Q: How does a small binder hold on to a surface that mixes exposed strands, hydrophobic patches and acidic side chains? Burying the patches helps, but stripping water from a carboxylate is costly unless it finds a partner. The target is a prevent-host-death family protein from Actinomycetes.

Target sequence: MSPRLSHARPKWPYAHPSSQVRHVLEVLTLPRQAGADPWEAGMSAVHYDSYTEARAHLKDLLDAAEQGRVATVRRDSATTAVVDVKRLRHFLASIVPSRAQVVPEAGGWSVFIAGLPVSADGASFDEAITEMIDALREYAEDWQERLLNAPNHRDNWGLVQLISLSDDEQLRDWLVGAAR

Starting minibinder: GPDEIRFEFDLEKESPEIREKILEFREQVREWLENGMDPREIEKHIREFFRFIRELEAEEARRAQ

Backbone model:
């Protein structure tokens, strides 16, 4: 069972291929390494069926994740993935929109996200953003400690990962990009 | 106003007790605005209220386990 494509066959937009489709076609026509499909050569998934096996091969597991390969460990009925932080953060930033609103109010600036119980304000734009970063980090800690099963919060896993995996400048960029 | 947007929580997912506290706080914010309270002071009250609500939500989730 090759992991090359899903079993559902996509249909190409034949009349007017988008630049996304054109890019995929160009990648598929590039030369491959001799003797293998690009999808299989040097890119095997790493999987261990137990904690003990994973521990014995921890370096291989971490190396695979760092290379961007699929790296998983099964433990009883649960399967856990080990993922490179930079790749995970980049993906999360692309799919978790910042819905922050940054508005001037009463001689200062207010920052809030509708439907999320965090807010901040400051005398300047930069101060308000800095305070919002602090509020988001407090929320991410609360989430991990006690909110992950609360009905209004349990779907915020991606947001919490993004916050926790970002440094302050990355969070600032995420907040400011959405507000504009 | 922006205060009304901030309270667009999915109240259907909140317990009746927490929902009532949210609605009471929204009325309190409206009263503060009408009475001319410094908006920065109102923002501090909002942050404190959000921490309080999260605390109640966490307690309810814990009891439901």
């Amino acid at each position: 069972m090759s992991p090359r494509l899903s079993h559902a066959r996509p249909k190409w937009p034949y009349a007017h291929p988008s630049s996304q489709v054109r890019h995929v076609l160009e990648v598929l026509t590039l030369p491959r390494q001799a003797g293998a499909d690009p999808w299989e050569a040097g890119m095997s998934a790493v999987h261990y069926d137990s904690y003990t096996e994973a521990r014995a091969h921890l370096k291989d597991l971490l190396d695979a994740a760092e290379q961007g390969r699929v790296a998983t460990v099964r433990r009883d009925s649960a399967t856990t993935a080990v993922v490179d932080v930079k790749r995970l953060r980049h993906f999360l930033a692309s799919i978790v929109p910042s819905r922050a609103q940054v508005v001037p109010e009463a001689g200062g600036w207010s920052v809030f996200i509708a439907g999320l119980p965090v807010s901040a304000d400051g005398a300047s734009f930069d101060e308000a953003i800095t305070e919002m970063i602090d509020a988001l980090r407090e929320y991410a800690e609360d989430w991990q400690e006690r909110l992950l099963n609360a009905p209004n919060h349990r779907d915020n896993w991606g947001l919490v990962q993004l916050i926790s995996l970002s440094d302050d400048e990355q969070l600032r960029d995420w907040l400011v990009g959405a507000a504009r | 106003g922006p205060d009304e947007i901030r309270f667009e929580f999915d109240l259907e997912k909140e317990s009746p007790e927490i929902r009532e506290k949210i609605l009471e706080f929204r009325e309190q914010v409206r009263e503060w605005l009408e009475n001319g309270m410094d908006p920065r002071e109102i923002e501090k009250h909002i942050r404190e209220f959000f921490r309080f609500i999260r605390e109640l939500e966490a307690e309810e989730a814990r009891r439901a386990q």

A: Every structure and binding effect described here is a prediction, not a measurement. The binder meets this surface with its N-terminal loop and second helix. Each mutant is compared with the template, the best design so far. All changes are in the binder, and residues numbered above 100 belong to the target.

Q: Is the Pro2→Met mutant predicted to bind the target worse?

A: No, about equally. Pro2, in the N-terminal loop, rests against the target's Phe112, whereas Met2 only grazes Glu105. The proline contact seems dispensable, and the template stays.

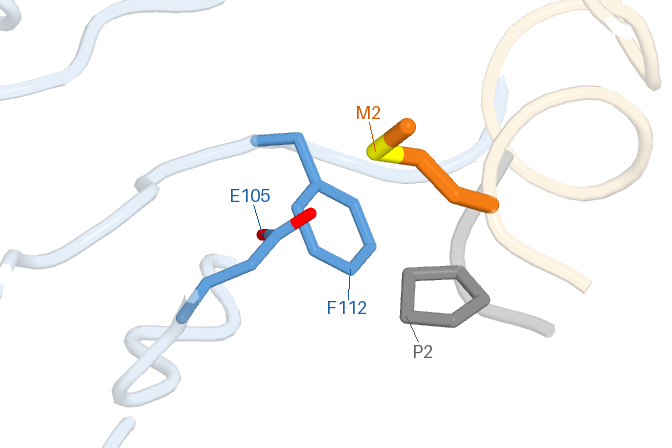
Pro2→Met near the target's Glu105 and Phe112, with the old side chain gray, the new one orange and target residues blue. Throughout, dashed lines are the polar contacts of just the one model drawn; the description keeps to bonds found in a majority of the models.

Q: Is Arg6→Asn likely to make the binder stickier?

A: No, likely unchanged. Arg6, in the same loop, forms a salt bridge with the target's Glu105 and lies against Phe112, while Asn6 finds no lasting partner. The binder shifts, losing some other contacts, but its Arg54 and Glu57 gain new ones with His153 and Asn152, which may compensate. The change is not kept.

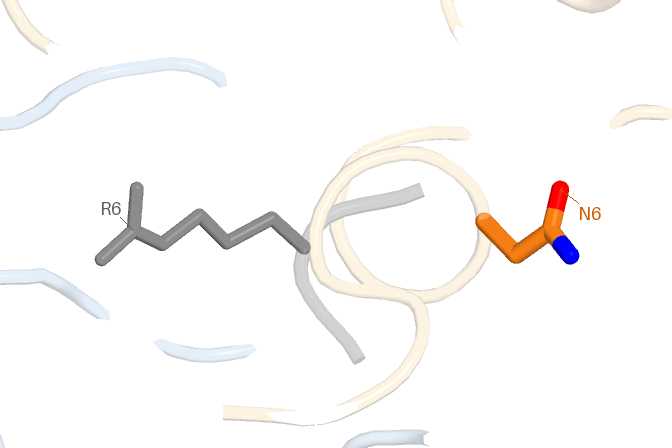
Arg6→Asn, with the old binder laid onto the new pose and no target residue close enough to draw.

Q: Are Glu8→Val, Arg54→Gln and Ala58→Gln together predicted to be deleterious to binding?

A: Yes, severely, and the mutant has no reliable placement on the target. In the template, loop residue Glu8 hardly reaches Ala114, and Ala58 in the second helix touches Arg146. Nearby, Arg54 pairs with the target's Glu138 and Asp142, hydrogen-bonds to the Pro117 backbone, and lies against Pro117, Tyr139 and Leu147. Replacing it with shorter, neutral glutamine is the likeliest cause, though this mutant cannot separate the three changes.

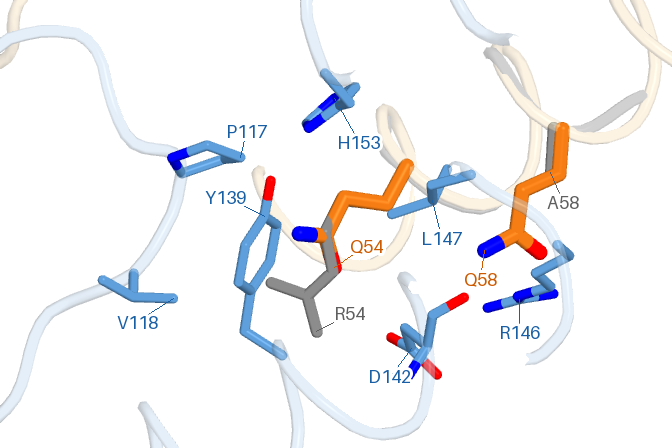
Arg54→Gln and Ala58→Gln laid onto the template's pose, near the target's Pro117, Tyr139, Asp142, Arg146 and Leu147.

Q: Relative to the template, would Lys13→Arg, Glu14→Leu and Ala61→Glu be expected to raise or lower binding?

A: Neither; they would likely leave it about the same. In the loop, Lys13 lies against the target's Pro151 and Asn152, while Arg13 hydrogen-bonds to the Pro151 backbone and pairs with Asp155. Leu14 trades a hydrogen bond to Asn152 for simple contact. Late in the second helix, Glu61 adds Asn149 to alanine's contact with Ala150. Exposed polar contacts may gain little over water, and the template stays.

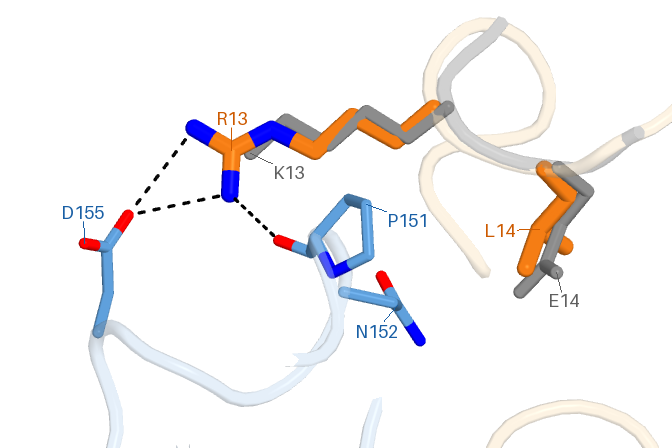
Lys13→Arg and Glu14→Leu beside the target's Pro151, Asn152 and Asp155.

Q: Say what Pro2→His does to the modelled interaction.

A: Nothing notable; it holds. His2 keeps proline's contact with the target's Phe112 and also reaches Val103. With methionine and histidine both neutral, this position looks tolerant. Pro2 remains.

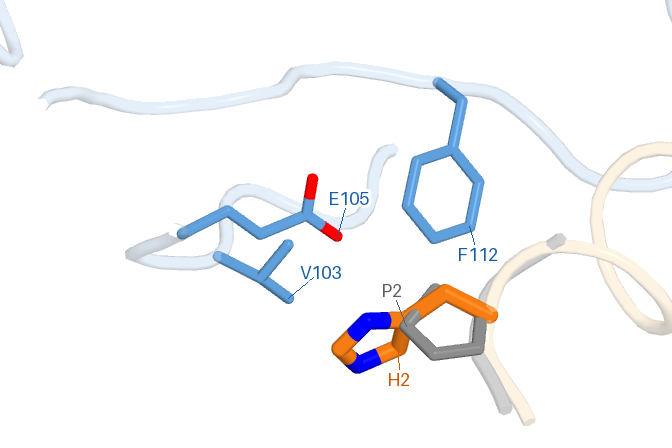
Pro2→His beside the target's Val103, Glu105 and Phe112.

Q: Is a mutant with Asp10→Gln, Lys13→Asn and Arg47→Ala expected to bind worse?

A: Yes, worse. Loop position 10 goes from grazing the target's Asn152 to grazing Gln-sized space beside Gly115, and Asn13 replaces lysine's side-chain contacts with a backbone hydrogen bond to Asn152. In the second helix, Ala47 gives up arginine's salt bridge to Asp121 and most of its contact with Ser119. The binder shifts, and its Lys44 takes over Asp121 while Arg6 leaves Glu105. Losing Arg47 plausibly matters, but is not tested alone.

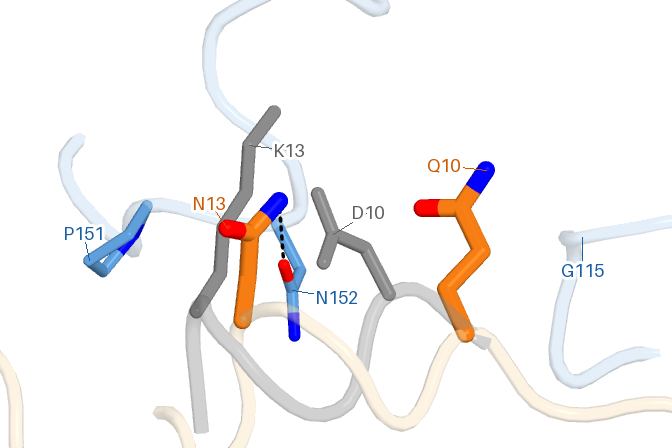
Lys13→Asn and Asp10→Gln near the target's Gly115, Pro151 and Asn152.

Q: Is Arg40→Tyr likely to make the binder stickier?

A: No, likely less sticky. Arg40, early in the second helix, forms a salt bridge with the target's Asp121. Tyr40 still touches that aspartate but cannot balance its charge, which suggests this spot prefers a cation to a ring. Arg40 stays.

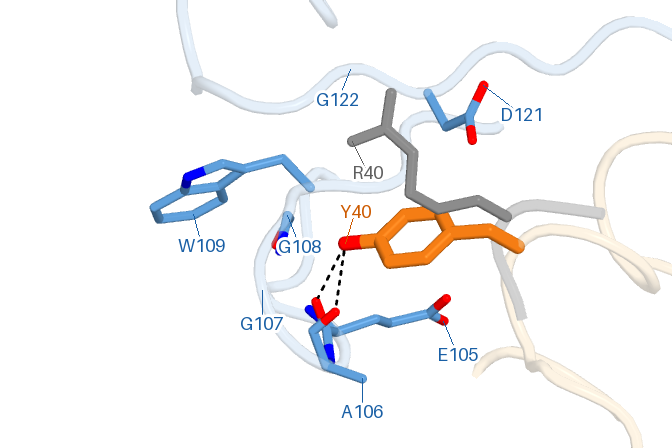
Arg40→Tyr near the target's Asp121, Gly122 and the stretch from Glu105 to Trp109.

Q: Do the predictions find Ile5→Val, Arg54→Tyr and Glu57→Gly deleterious?

A: Yes, strongly, with no trustworthy bound arrangement. The template's Ile5 sits in the loop against the target's Phe112 and Ala114, and its Glu57 hydrogen-bonds to His153. Valine has less reach, glycine tends to weaken a helix, and tyrosine lacks the charge of Arg54. Any could contribute, though position 54 has now changed in both mutants that lose their placement.

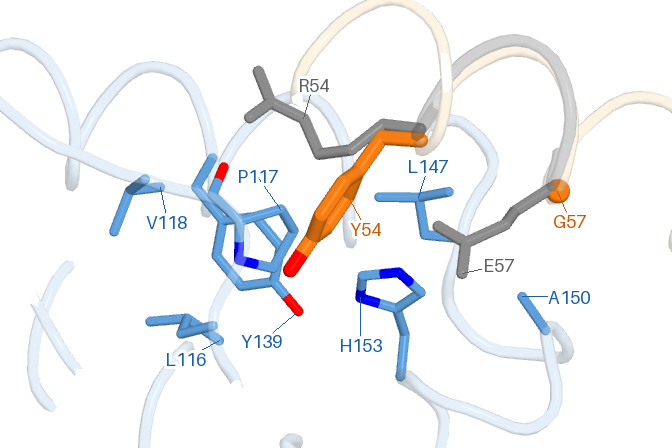
Arg54→Tyr and Glu57→Gly laid onto the template's pose, near the target's Pro117, Tyr139, Leu147 and His153.

Q: Would Ile5→Lys, Phe50→Leu and Ala61→Gln be expected to raise or lower binding?

A: Lower it, most likely. Lys5 loses isoleucine's hold on the target's Phe112 and Ala114. Leu50, midway along the second helix, keeps phenylalanine's contacts with Pro117 and Val118 using a smaller side chain. Gln61 touches Asn149 and hydrogen-bonds to the Ala150 backbone. Lost hydrophobic burial may outweigh that new bond, and all three changes are dropped.

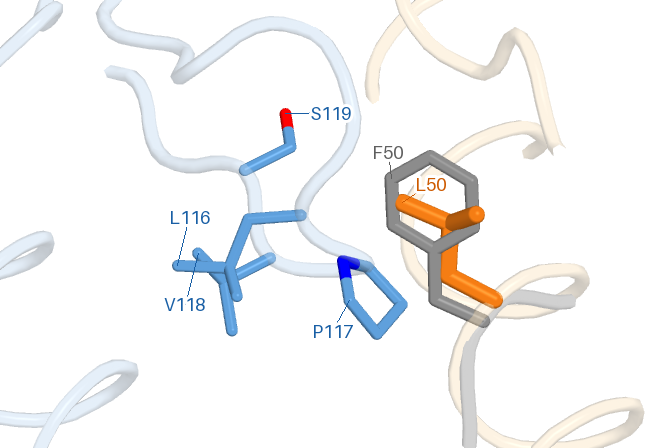
Phe50→Leu beside the target's Leu116, Pro117, Val118 and Ser119.

Q: Say what Pro2→Ala, Arg6→Met and Arg40→Phe do to the predicted interaction.

A: They loosen it greatly. Ala2 and Met6 make no lasting contact, giving up their predecessors' hold on the target's Phe112 and the Arg6 bridge to Glu105. Phe40 spreads over Glu105 through Gly108 and touches Asp121, but the salt bridge is gone. Other changes at 2 and 6 are neutral alone, so suspicion falls on position 40 or on the combined losses.

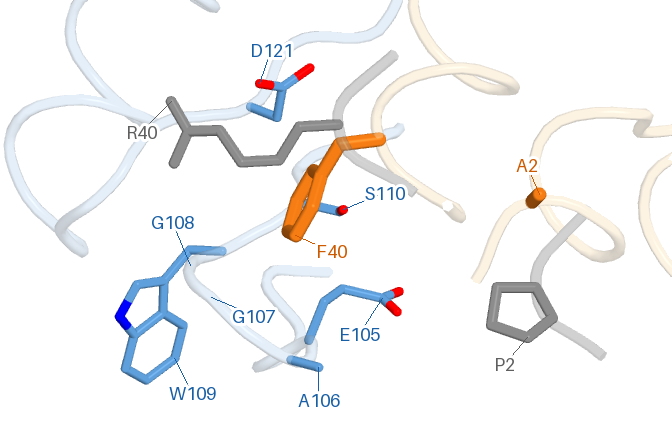
Arg40→Phe and Pro2→Ala, with the target's Glu105 through Ser110 and Asp121.

Q: Is Arg54→Tyr on its own predicted to bind worse?

A: Yes, far worse, and no dependable bound position emerges. This change alone is therefore enough to account for the earlier triple that contains it. Arginine apparently does two jobs: its long side chain lies along the target's Pro117, Tyr139 and Leu147, while its charged tip serves Glu138, Asp142 and the Pro117 backbone. Neither tyrosine nor glutamine offers that combination.

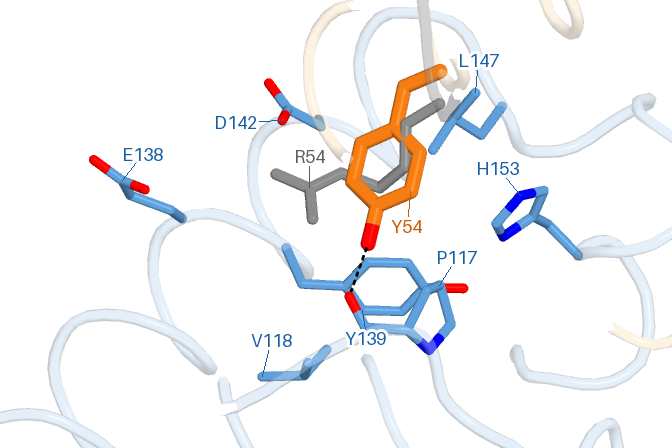
Arg54→Tyr among the target's Pro117, Glu138, Tyr139, Asp142 and Leu147.

Q: Is Glu57→Gln likely to make the binder stickier?

A: Yes, likely stickier, and this mutant becomes the template. Both side chains hydrogen-bond from the second helix to the target's His153. The binder's Phe50 gains contact with Ser119, while Arg6 loses its bridge to Glu105 and Pro39 leaves Ala106, so the contacts do not clearly explain the gain. Removing a negative charge near an acidic surface may help.

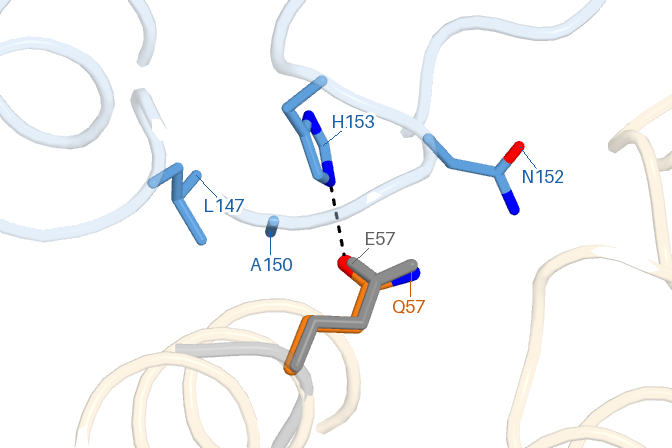
Glu57→Gln near the target's Leu147, Ala150, Asn152 and His153.

Q: Is Glu8→Trp expected to be deleterious?

A: Yes, deleterious. Glu8 only brushes the target's Ala114 and Gly115. Trp8 settles against Gly115, but the binder shifts, and its Pro2, Ile5 and Phe9 lose contacts with Phe112, Ala114 and Leu116, respectively. The bulky ring seems to cost the loop more than it adds, so Glu8 stays.

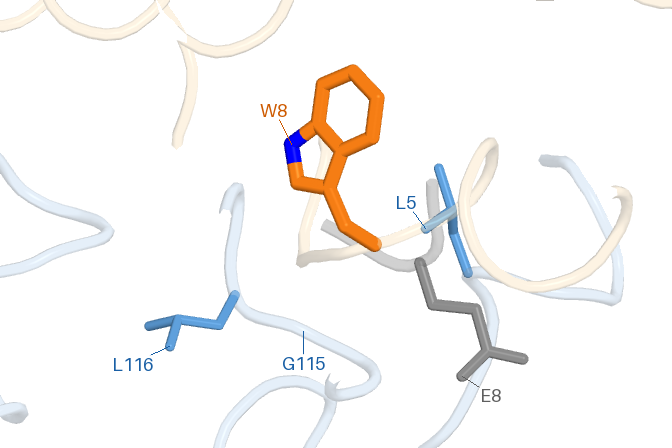
Glu8→Trp, with the old binder laid onto the new pose, near the target's Leu5, Gly115 and Leu116.

Q: Would Glu8→Tyr, Asp10→Glu and Arg40→Phe be expected to raise or lower binding?

A: Lower it sharply, most likely, leaving no credible docked arrangement. In this template, Glu8 has only glancing contacts, the Asp10 backbone hydrogen-bonds to the target's Asn152, and Arg40 pairs with Asp121. Rings at 8 and 40 are each unfavorable in earlier single mutants, so both are suspects, but their shares are unknown.

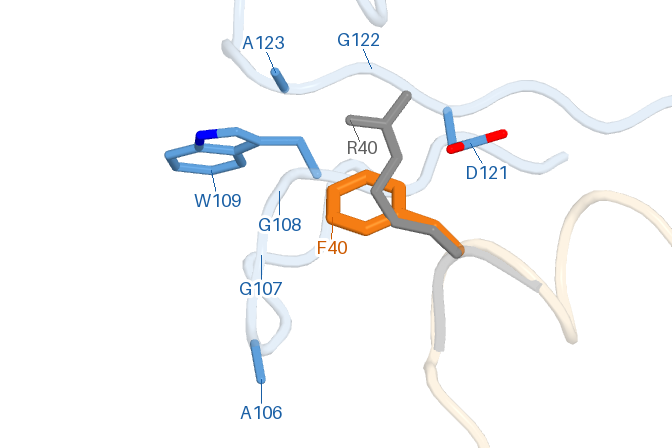
Arg40→Phe laid onto the template's pose, near the target's Ala106 through Trp109 and Asp121 through Ala123.

Q: Say what Phe50→His does to the computed interaction.

A: It loosens it. His50 still touches the target's Pro117 and Val118 but loses Ser119, and the binder's Pro2, Ile5 and Phe9 lose contacts too. New salt bridges, from Arg6 to Glu105 and from Arg47 to Glu131, do not make up the difference. Perhaps histidine gives up hydrophobic burial without gaining a hydrogen bond in return. The template stays.

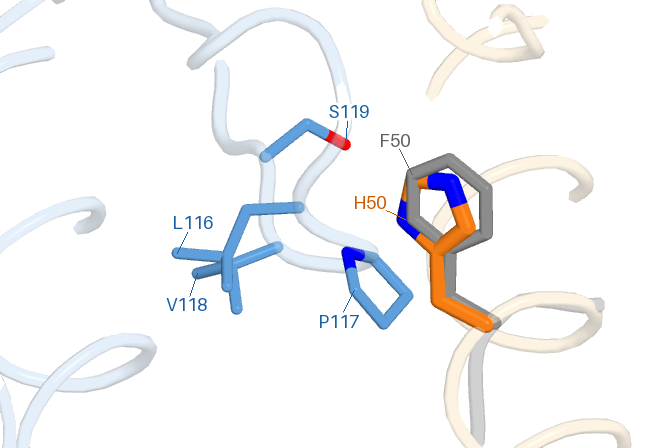
Phe50→His beside the target's Leu116, Pro117, Val118 and Ser119.

Q: Is a mutant with Arg6→Ile, Glu43→His and Phe50→Asn predicted to bind worse?

A: No, better, and it becomes the template. Arg6 in the previous template rests on the target's Phe112. Ile6 touches Val103, Glu105 and Phe112, and its backbone hydrogen-bonds to Glu105 and Ser110, although Pro2 and Ile5 lose their hydrophobic contacts.

In the second helix, Glu43 hydrogen-bonds to Ser110 and Ser119 but sits near the like charges of Glu105 and Asp121. His43 removes that repulsion and hydrogen-bonds to Glu105. Asn50 leaves Val118, keeps Pro117 and makes the hydrogen bond to Ser119 that histidine lacks. Elsewhere, the binder's Arg47 pairs with Glu131 and Ile53 reaches Pro117. Each change is chemically plausible, but the credit belongs to the set.

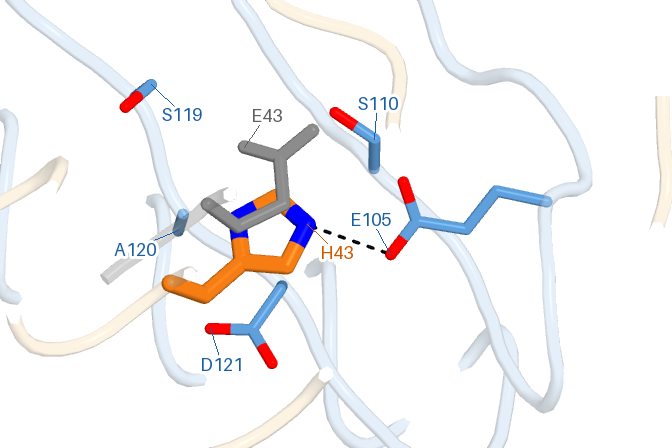
Glu43→His near the target's Glu105, Ser110, Ser119 and Asp121.

Q: Are Glu4→Ser, Ile6→Asp and Arg47→Tyr likely to make the binder stickier?

A: No, likely far less sticky. In the loop, the backbone hydrogen bond from Glu4 to the target's Ala106 gives way to Ser4 touching Phe112. Asp6 keeps none of isoleucine's contacts. Tyr47 trades a salt bridge with Glu131 and contact with Ala135 for a hydrogen bond to Glu138. The binder shifts, and its Arg40 and His43 lose contacts with Glu105. An acid probably suits the patch beside Glu105 poorly, but no change is isolated, and none is kept.

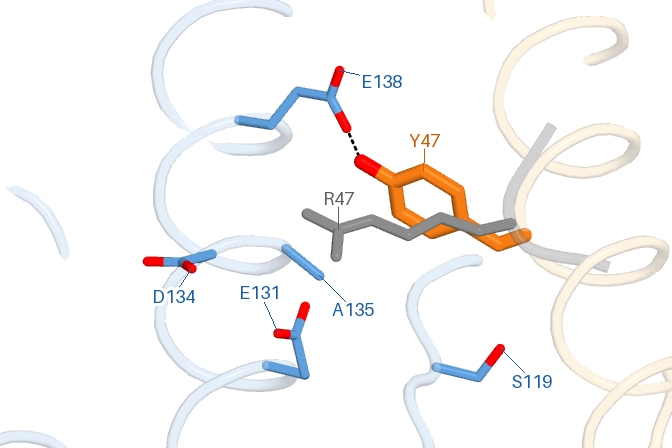
Arg47→Tyr near the target's Ser119, Glu131, Asp134, Ala135 and Glu138.

Q: Are Lys13→Gly, Glu14→Asn and Arg30→Glu predicted to be deleterious?

A: No; together they are advantageous, and they are kept. Lys13 only skims the target's Asn152, whereas Gly13 hydrogen-bonds to it through the backbone. Asn14 loses glutamate's hydrogen bond to the same residue. Position 30, in the first helix, has no steady target contact before or after. Glycine may let the loop turn more comfortably, but these contacts leave the gain largely unexplained.

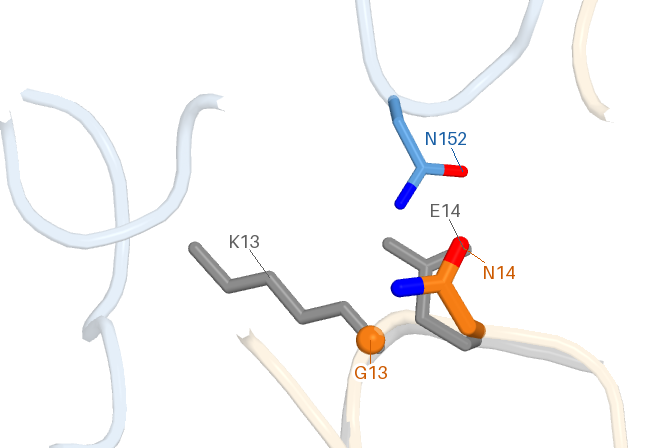
Lys13→Gly and Glu14→Asn beside the target's Asn152.

Q: Which design comes out best overall?

A: That last mutant, which is predicted to bind far better than the starting design, with a confidently modelled interface. It carries Arg6→Ile, Lys13→Gly, Glu14→Asn, Arg30→Glu, Glu43→His, Phe50→Asn and Glu57→Gln.

Final sequence: GPDEIIFEFDLEGNSPEIREKILEFREQVEEWLENGMDPREIHKHIREFNRFIRELQAEEARRAQ

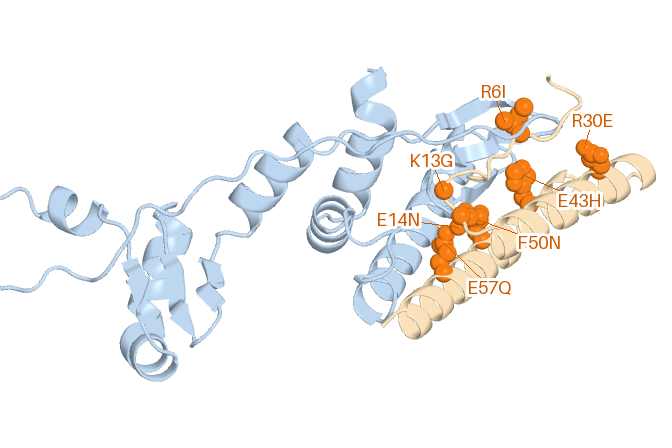
The whole final complex, with the target pale blue, the binder pale orange and side chains that differ from the start as orange spheres.

Q: What does this target want from a binder?

A: The predictions favor a helix that presents arginines to the target's acids. The clearest case is Arg54, which pairs with Glu138 and Asp142 while covering a hydrophobic patch. Arg40 at Asp121 also has direct support. Arg47 at Glu131 and Arg51 at Glu138 extend the pattern, though neither is tested alone.

Among those charges, the predictions favor neutral hydrogen-bonding side chains: Gln57 at the target's His153 and, as part of a set, His43 at Glu105 and Asn50 at Ser119. In the loop, they favor hydrophobic Ile6 against Val103 and Phe112, with backbone hydrogen bonds from positions 4, 6 and 13.

They disfavor aromatic rings at 8, 40 and 54, histidine at 50, and probably acids facing the target's Glu105. Extra contacts at the margins, as at positions 2 and 61, show no clear predicted benefit.